The target was a spore coat protein U domain-containing protein from Ramlibacter sp.: MELRARNCLQVIAVSLALTGGLAQAAGNSSMAVSAVVVSKSNCKFSSGTMALNFGNVDPASTVDATASTSTGFTCNGSAPMATFFISAGDGLYSTGPGARRMQHATVVTEFMAYSLSLSPSSATVPKGSAQTLTVTGTIQPFQFQNVRAGTYQDTVVITLTP

The starting binder was an antibody Fv, numbered sequentially along each chain: VH: QVQLLQSGAELVRPGASVTLSCKASGYVFTYHVLHWVKQTPVRGLDWIGAFAPISGRAASNQKVKGRAILTADKSSSTAYMELRSLTSEDSAVYYCTRDEDGIYLPVWGTGTTVTVSS VL: DVLMTQTPLSLPVSLGGQASISCRSSQSLRLSKGIYLLEWYLQKPGQSPKLLIYKGSNRFSGVPDRFSGSGSGTDFTLKISRVETEDLGVYYCFQSMYQPFTFGGGTKLEIK

This is the structural model for those sequences.
Amino acid sequence: MELRARNCLQVIAVSLALTGGLAQAAGNSSMAVSAVVVSKSNCKFSSGTMALNFGNVDPASTVDATASTSTGFTCNGSAPMATFFISAGDGLYSTGPGARRMQHATVVTEFMAYSLSLSPSSATVPKGSAQTLTVTGTIQPFQFQNVRAGTYQDTVVITLTP
Amino acid sequence: QVQLLQSGAELVRPGASVTLSCKASGYVFTYHVLHWVKQTPVRGLDWIGAFAPISGRAASNQKVKGRAILTADKSSSTAYMELRSLTSEDSAVYYCTRDEDGIYLPVWGTGTTVTVSS
Amino acid sequence: DVLMTQTPLSLPVSLGGQASISCRSSQSLRLSKGIYLLEWYLQKPGQSPKLLIYKGSNRFSGVPDRFSGSGSGTDFTLKISRVETEDLGVYYCFQSMYQPFTFGGGTKLEIK
């Protein structure tokens, strides 16, 4: 009569116990990268900004934290084909070329390293054709496991040039 | 080698302000955060605050809120602490110190003695 | 603010003896598994503080192995085996987990 409901509660209770353990390790960190996109000459992004949100990252995770975002762009010109290049700056808190970090929102001494990749970084395409830039961010376990919980942020300049 | 060279002793009157300097050398100034620590015989060591040259952000102890202004000049690799509205309780030795990854303080300055007397 | 309670305030020892200094925090200093943002500093007369131990138990470069840090959570201990004259001074514990960062009140190590 009520045996199915109790069996469902047992299954739910087992799931809640696992979720309870995961809640103990649940992400106390929120990480976001904003991007200011810069268009040069005959190439234009469809938006002036992009946001790359990793969301909450569980410090007990053993896998990479990844996030992706995309935006459109076009390149024009007098030739039938247009060549473009896309680069990303090092952000606000870098310790050298390609050594990107986010800063903690309230703890001034706390930073978290991360990496970016761009797809594509260059190509030759028909002029005026619709193109898509995908920006992918990655935070490896050793980069997020030994930092204080909280919100981390950075701003990166992404430049599109002919 | 990493060094933090602090400005010389200061004798000031109550109600005045003082600016202490801390010149860093032997590393890239913007890669590390600088801290300020106060020492008196009675209270021992007290953390005053920290300044991150790379972001221009500061944090300070509530005990000195509004009176301690932490800044730096990147071009001269020099950190500054301005302490306003001085009282006799501000008579102390003040250290600057550089952190390592926000975890520990391996490099300490030579200290600056501030004496507040009427 | 995290309160750091350090005991004893004064610790007389014989040369070659052992010393043990306690530091208790009002909140856990655990950053991650096995990592605690608790440090020990020694200040000799007329000198700047010097780092001895970081992360609760890691000896800083050049610190003799007669210095050891232990503890977890809220309770930490600095031990000094075979005390030498170079070890005399004031010892401070320091937490760097929560702003404002805070020191213990200090322990003066002195010869009996």

The site consisted mostly of target loops. The heavy chain met Tyr93, Thr95 and much of the stretch from Gln103 to Phe111, while the light chain met Thr106 to Val108 and Asn146 to Arg148. Every structure and outcome here came from computation, not experiment.

The first step combined heavy-chain Asp99Gln + light-chain Gln99Glu. The aspartate had grazed target Thr109, and the glutamine had packed on Val107 and hydrogen-bonded to the Thr106 and Val108 backbone. The pair was superior by the score and was kept. Light-chain Glu99 lost those bonds, but the longer heavy-chain Gln99 reached the Thr109 backbone and heavy-chain Ile103 packed on Thr109, perhaps outweighing the loss.

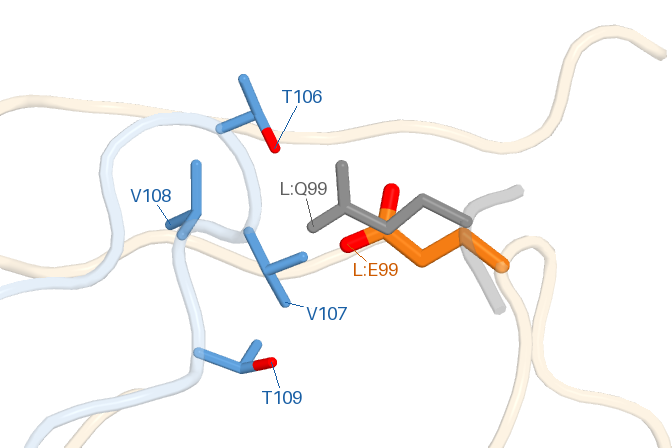
Light-chain Gln99Glu beside target Thr106 to Thr109, with the old side chain gray, the new one orange and target residues blue. These views use one predicted model apiece and draw its polar contacts as dashes; the text goes by what most predictions agree on, which may be fewer bonds.

Heavy-chain Asp101Gly + light-chain Glu99Gln replaced an aspartate without steady contacts and a glutamate skimming target Val107 to Thr109. This variant was expected to be a much weaker binder. The restored glutamine did not recover its bonds, and heavy-chain Ala59 left Val108. Glycine may have loosened CDR-H3, although the contacts explained little.

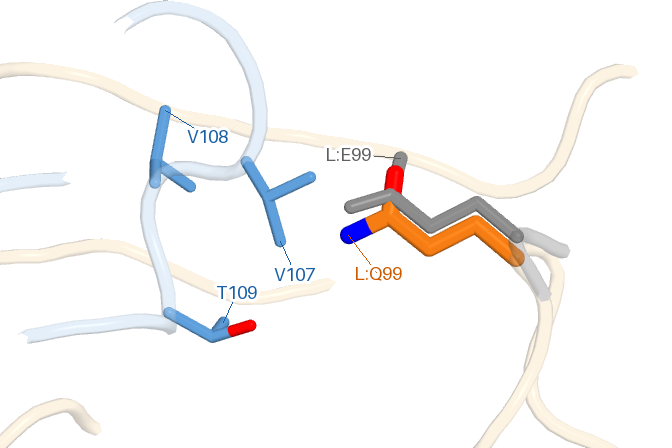
Light-chain Glu99Gln near target Val107, Val108 and Thr109.

Next came heavy-chain Tyr31Leu + light-chain Met97Tyr. Tyr31 had lain against target Ser94 to Gly96, bonding to the Gly96 backbone, while Met97 bonded through its own backbone to Arg148. The result was far inferior by the score. The Arg148 bond survived, but leucine, whose side chain cannot hydrogen-bond, touched only Thr95, a plausible cost.

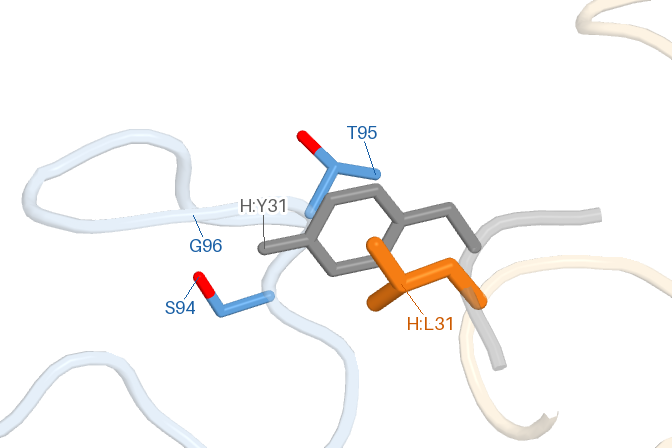
Heavy-chain Tyr31Leu against target Ser94, Thr95 and Gly96.

Heavy-chain Ala52Val + light-chain Met97Gln altered that methionine again, along with an alanine close to target Gln103 and Val108. Predicted binding was much weaker. Valine packed on Val108 and the Arg148 bond remained, but heavy-chain Val33, Ile54 and Ser55 each lost packing, suggesting that the branched side chain crowded its neighbours.

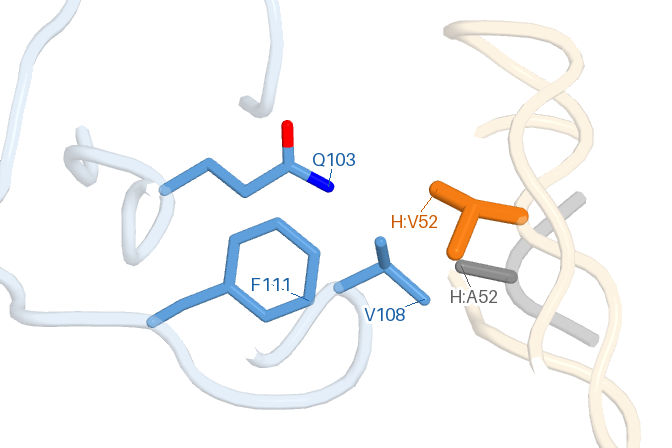
Heavy-chain Ala52Val near target Gln103, Val108 and Phe111.

In heavy-chain Ile54Ser + light-chain Leu31Phe, the isoleucine had rested on target Tyr93 and Phe111, and the leucine on Asn146 to Arg148. The score rated this pair inferior. Phenylalanine kept the leucine's partners, but serine retained only Tyr93, probably giving up useful hydrophobic burial.

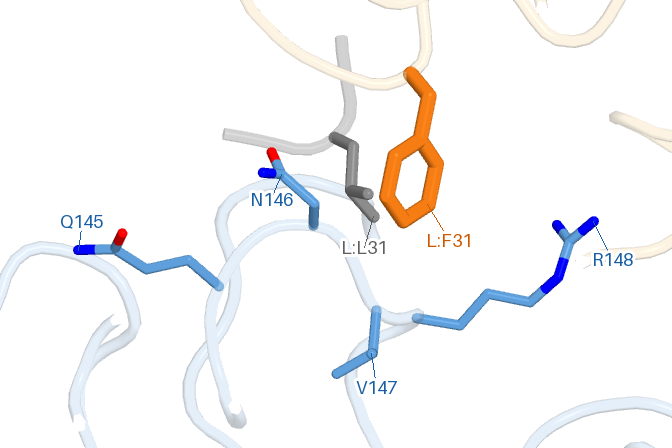
Light-chain Leu31Phe beside target Gln145 to Arg148.

Heavy-chain Tyr31Asn + light-chain Phe101Tyr changed the tyrosine on the target's Ser94 to Gly96 loop and a phenylalanine brushing Thr109 and Arg148. Expected to be a stronger binder, this became the best design so far. Asparagine packed on Thr95 and bonded to its backbone, while the new tyrosine bonded to Thr109. Either polar contact could have helped.

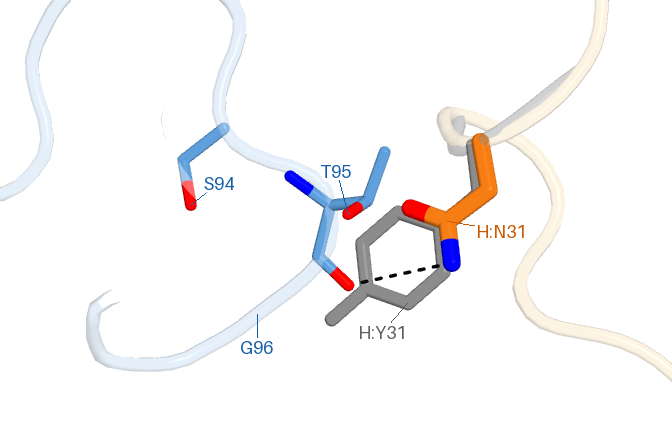
Heavy-chain Tyr31Asn against target Ser94, Thr95 and Gly96.

Heavy-chain Gln99Asp + light-chain Tyr101Phe reverted two residues that hydrogen-bonded to target Thr109. The variant proved inferior by the score. Both bonds disappeared, and new contacts from light-chain Ser32 and Glu99 apparently did not compensate, suggesting that Thr109 needed a polar partner.

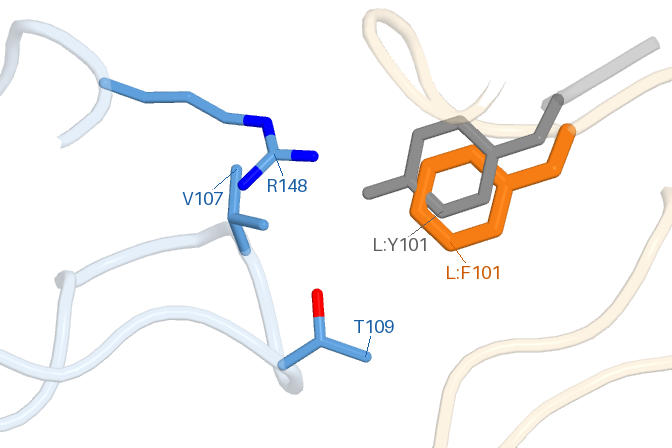
Light-chain Tyr101Phe near target Val107, Thr109 and Arg148.

The following step was heavy-chain Ser55Gly + light-chain Leu31Ile. Serine had packed on target Tyr93 and bonded to Gln103, and leucine had covered Asn146 to Arg148. A much weaker binder was predicted. Glycine lost the bond and most of the packing, while isoleucine missed Arg148, so either could have been responsible.

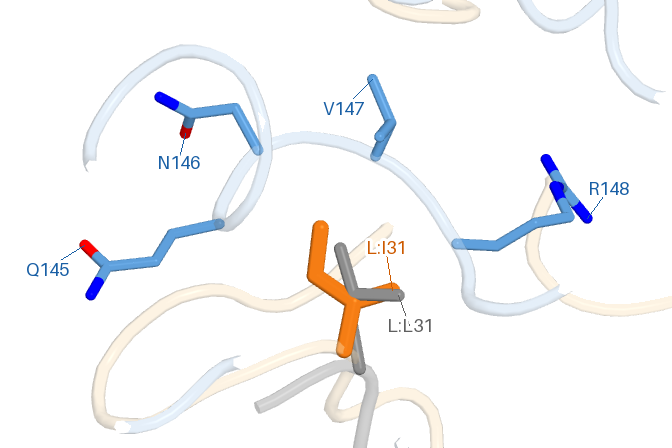
Light-chain Leu31Ile beside target Gln145 to Arg148.

Heavy-chain Ala52Ser + Glu100Gln + Tyr104Lys replaced the alanine near target Gln103 and Val108 and two CDR-H3 residues lacking steady contacts. By the score it was superior, and all three mutations were carried forward. Ser52 touched the target only lightly and Gln100 stayed clear, but Lys104 packed on Thr109 and formed a salt bridge with Glu110. That charge pairing was the likeliest contributor, though it was not isolated.

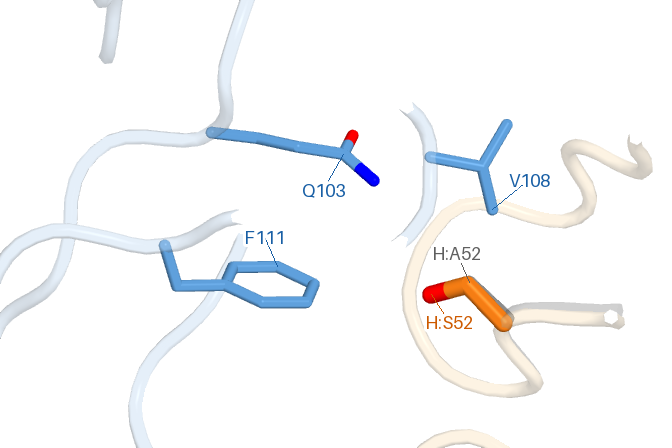
Heavy-chain Ala52Ser near target Gln103, Val108 and Phe111.

Heavy-chain Gln99Asp + light-chain Met97Gln revisited the residues bonded to the target's Thr109 backbone and Arg148. The score was essentially unchanged, and neither was adopted. Aspartate lost the Thr109 bond, while Gln97 kept its backbone bond and light-chain Leu37 and Ser96 also engaged Arg148. Tolerance of Gln97 here pointed toward heavy-chain Val52 as the earlier liability.

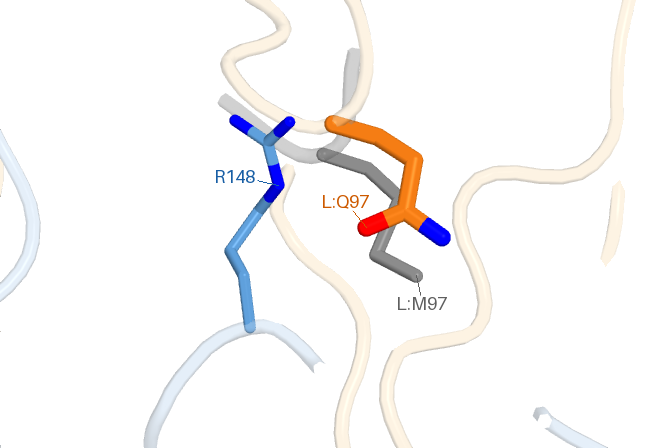
Light-chain Met97Gln beside target Arg148.

Heavy-chain Ser52Tyr + Ile54Lys exchanged a serine grazing target Gln103, Val108 and Phe111 and the isoleucine on Tyr93 and Phe111. This design was expected to bind more weakly. Tyrosine packed on Tyr93, Gln103 and Phe111 and bonded to Arg101, and lysine reached the Ser94 backbone. However, the isoleucine's packing vanished, and heavy-chain Ser55 and Arg57 lost contacts, possibly displaced by the ring.

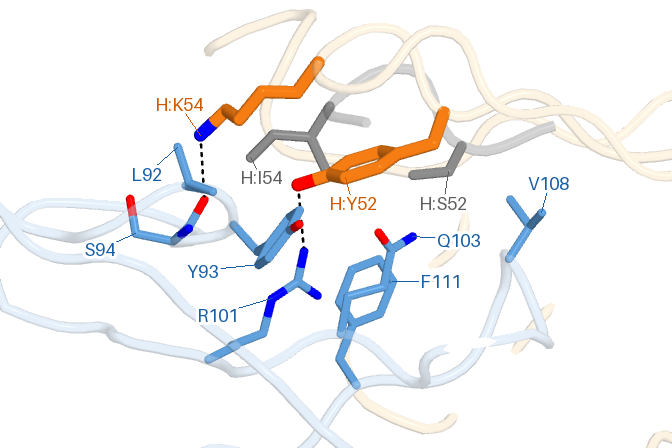
Heavy-chain Ser52Tyr + Ile54Lys among target Tyr93, Ser94, Arg101, Gln103 and Phe111.

Heavy-chain Gln99Asp + light-chain Leu37Ser replaced the glutamine bonded to the target's Thr109 backbone and a leucine with no steady contact. The combination was superior by the score and became the best design so far. Neither new residue gripped the target, but light-chain Ser32 and Ile35 packed on Gln145, light-chain Leu31 left Asn146 and Val147, and the heavy-chain Asn31 backbone bonded to Arg101. Since Asp99 had not accompanied a gain before, the small serine may have let CDR-L1 resettle.

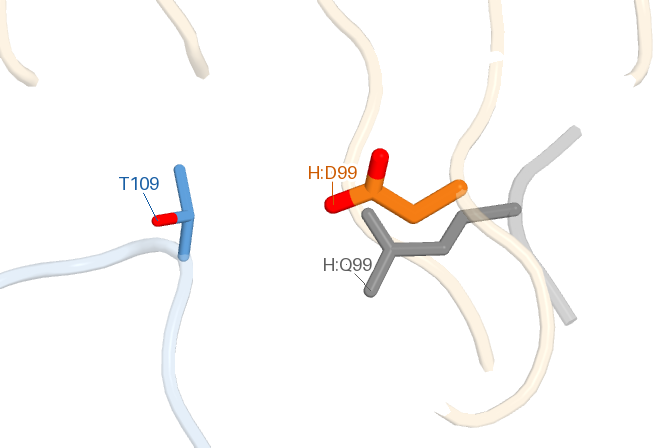
Heavy-chain Gln99Asp beside target Thr109.

With heavy-chain Thr30Asp + light-chain Glu99Asp, the threonine had skimmed target Arg101, and the glutamate Val107 and Arg148. Predicted binding stayed about level, so the pair was set aside. Light-chain Asp99 formed a salt bridge with Arg148, but heavy-chain Asp30 made no steady contact and heavy-chain His35 left Thr109, perhaps cancelling any gain.

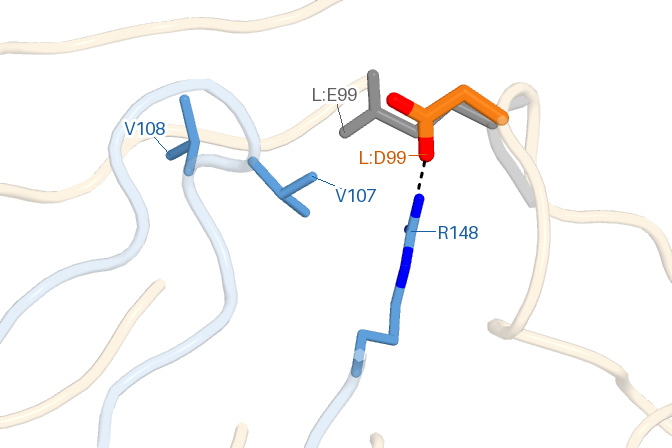
Light-chain Glu99Asp near target Val107, Val108 and Arg148.

Heavy-chain Ala58Met + Lys104Asn changed an alanine at the edge of target Val108 and the lysine paired with Glu110. It was inferior by the score. Methionine added no packing, and neutral asparagine lost the salt bridge, consistent with a need for positive charge there.

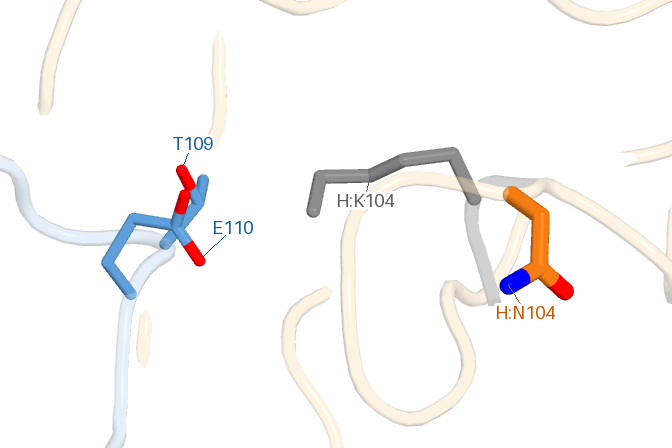
Heavy-chain Lys104Asn near target Thr109 and Glu110.

Heavy-chain Asn31Phe + light-chain Met97Trp + light-chain Tyr101Lys altered residues bonded to target Thr95 and Arg101, to Arg148, and to Thr109, respectively. The variant was expected to be a far weaker binder. Phenylalanine lost the Thr95 bond, tryptophan packed on Val147 and Arg148, and lysine still bonded to Thr109. The binder shifted and CDR-H2 lost packing, perhaps to accommodate the new rings.

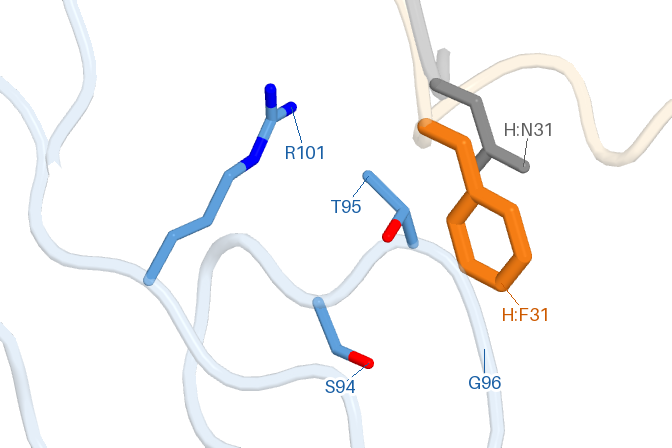
Heavy-chain Asn31Phe against target Ser94 to Gly96 and Arg101.

Heavy-chain Ser52Glu + Asp99Ser replaced residues lightly touching target Gln103, Val108 and Phe111, and Thr109, respectively. The score placed it far below the best design so far. No reliable binding arrangement emerged, so contacts could not explain this, although a long, charged side chain plausibly fitted poorly at position 52.

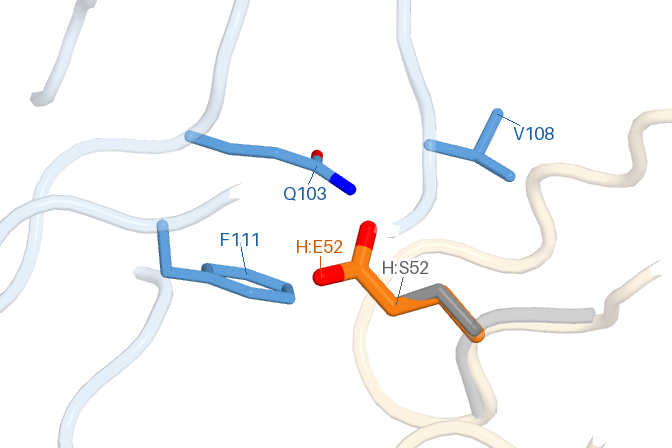
Heavy-chain Ser52Glu, laid onto the earlier design's pose, near target Gln103, Val108 and Phe111.

The best design overall carried heavy-chain Tyr31Asn + Ala52Ser + Glu100Gln + Tyr104Lys and light-chain Leu37Ser + Gln99Glu + Phe101Tyr. It had a confidently modelled interface and was far superior to the start by the score: VH: QVQLLQSGAELVRPGASVTLSCKASGYVFTNHVLHWVKQTPVRGLDWIGAFSPISGRAASNQKVKGRAILTADKSSSTAYMELRSLTSEDSAVYYCTRDQDGIKLPVWGTGTTVTVSS VL: DVLMTQTPLSLPVSLGGQASISCRSSQSLRLSKGIYSLEWYLQKPGQSPKLLIYKGSNRFSGVPDRFSGSGSGTDFTLKISRVETEDLGVYYCFQSMYEPYTFGGGTKLEIK

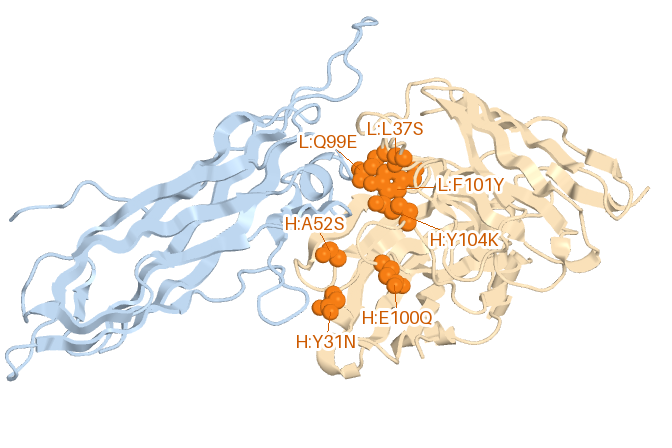
The final complex, with the target pale blue, the binder pale orange and side chains differing from the start as orange spheres.

Although mutations were always tested in combination, the predictions favored a recognizable pattern. On the heavy chain, they favored polar Asn31 at target Thr95, a small residue at 52, hydrophobic Ile54 on Tyr93 and Phe111, hydrogen bonds from Ser55 and Arg57 around Gln103, and positive Lys104 opposite Glu110. On the light chain, they favored Tyr101 bonding to Thr109, Leu31 and the backbone of residue 97 against Arg148, and a small serine at 37, with CDR-L1 lying along Gln145 and Asn146. They disfavored anything larger than serine at heavy-chain 52, leucine or phenylalanine at heavy-chain 31, glycine at heavy-chain 55 or 101, aromatic rings at light-chain 97, and new contacts gained at the expense of CDR-H2 packing.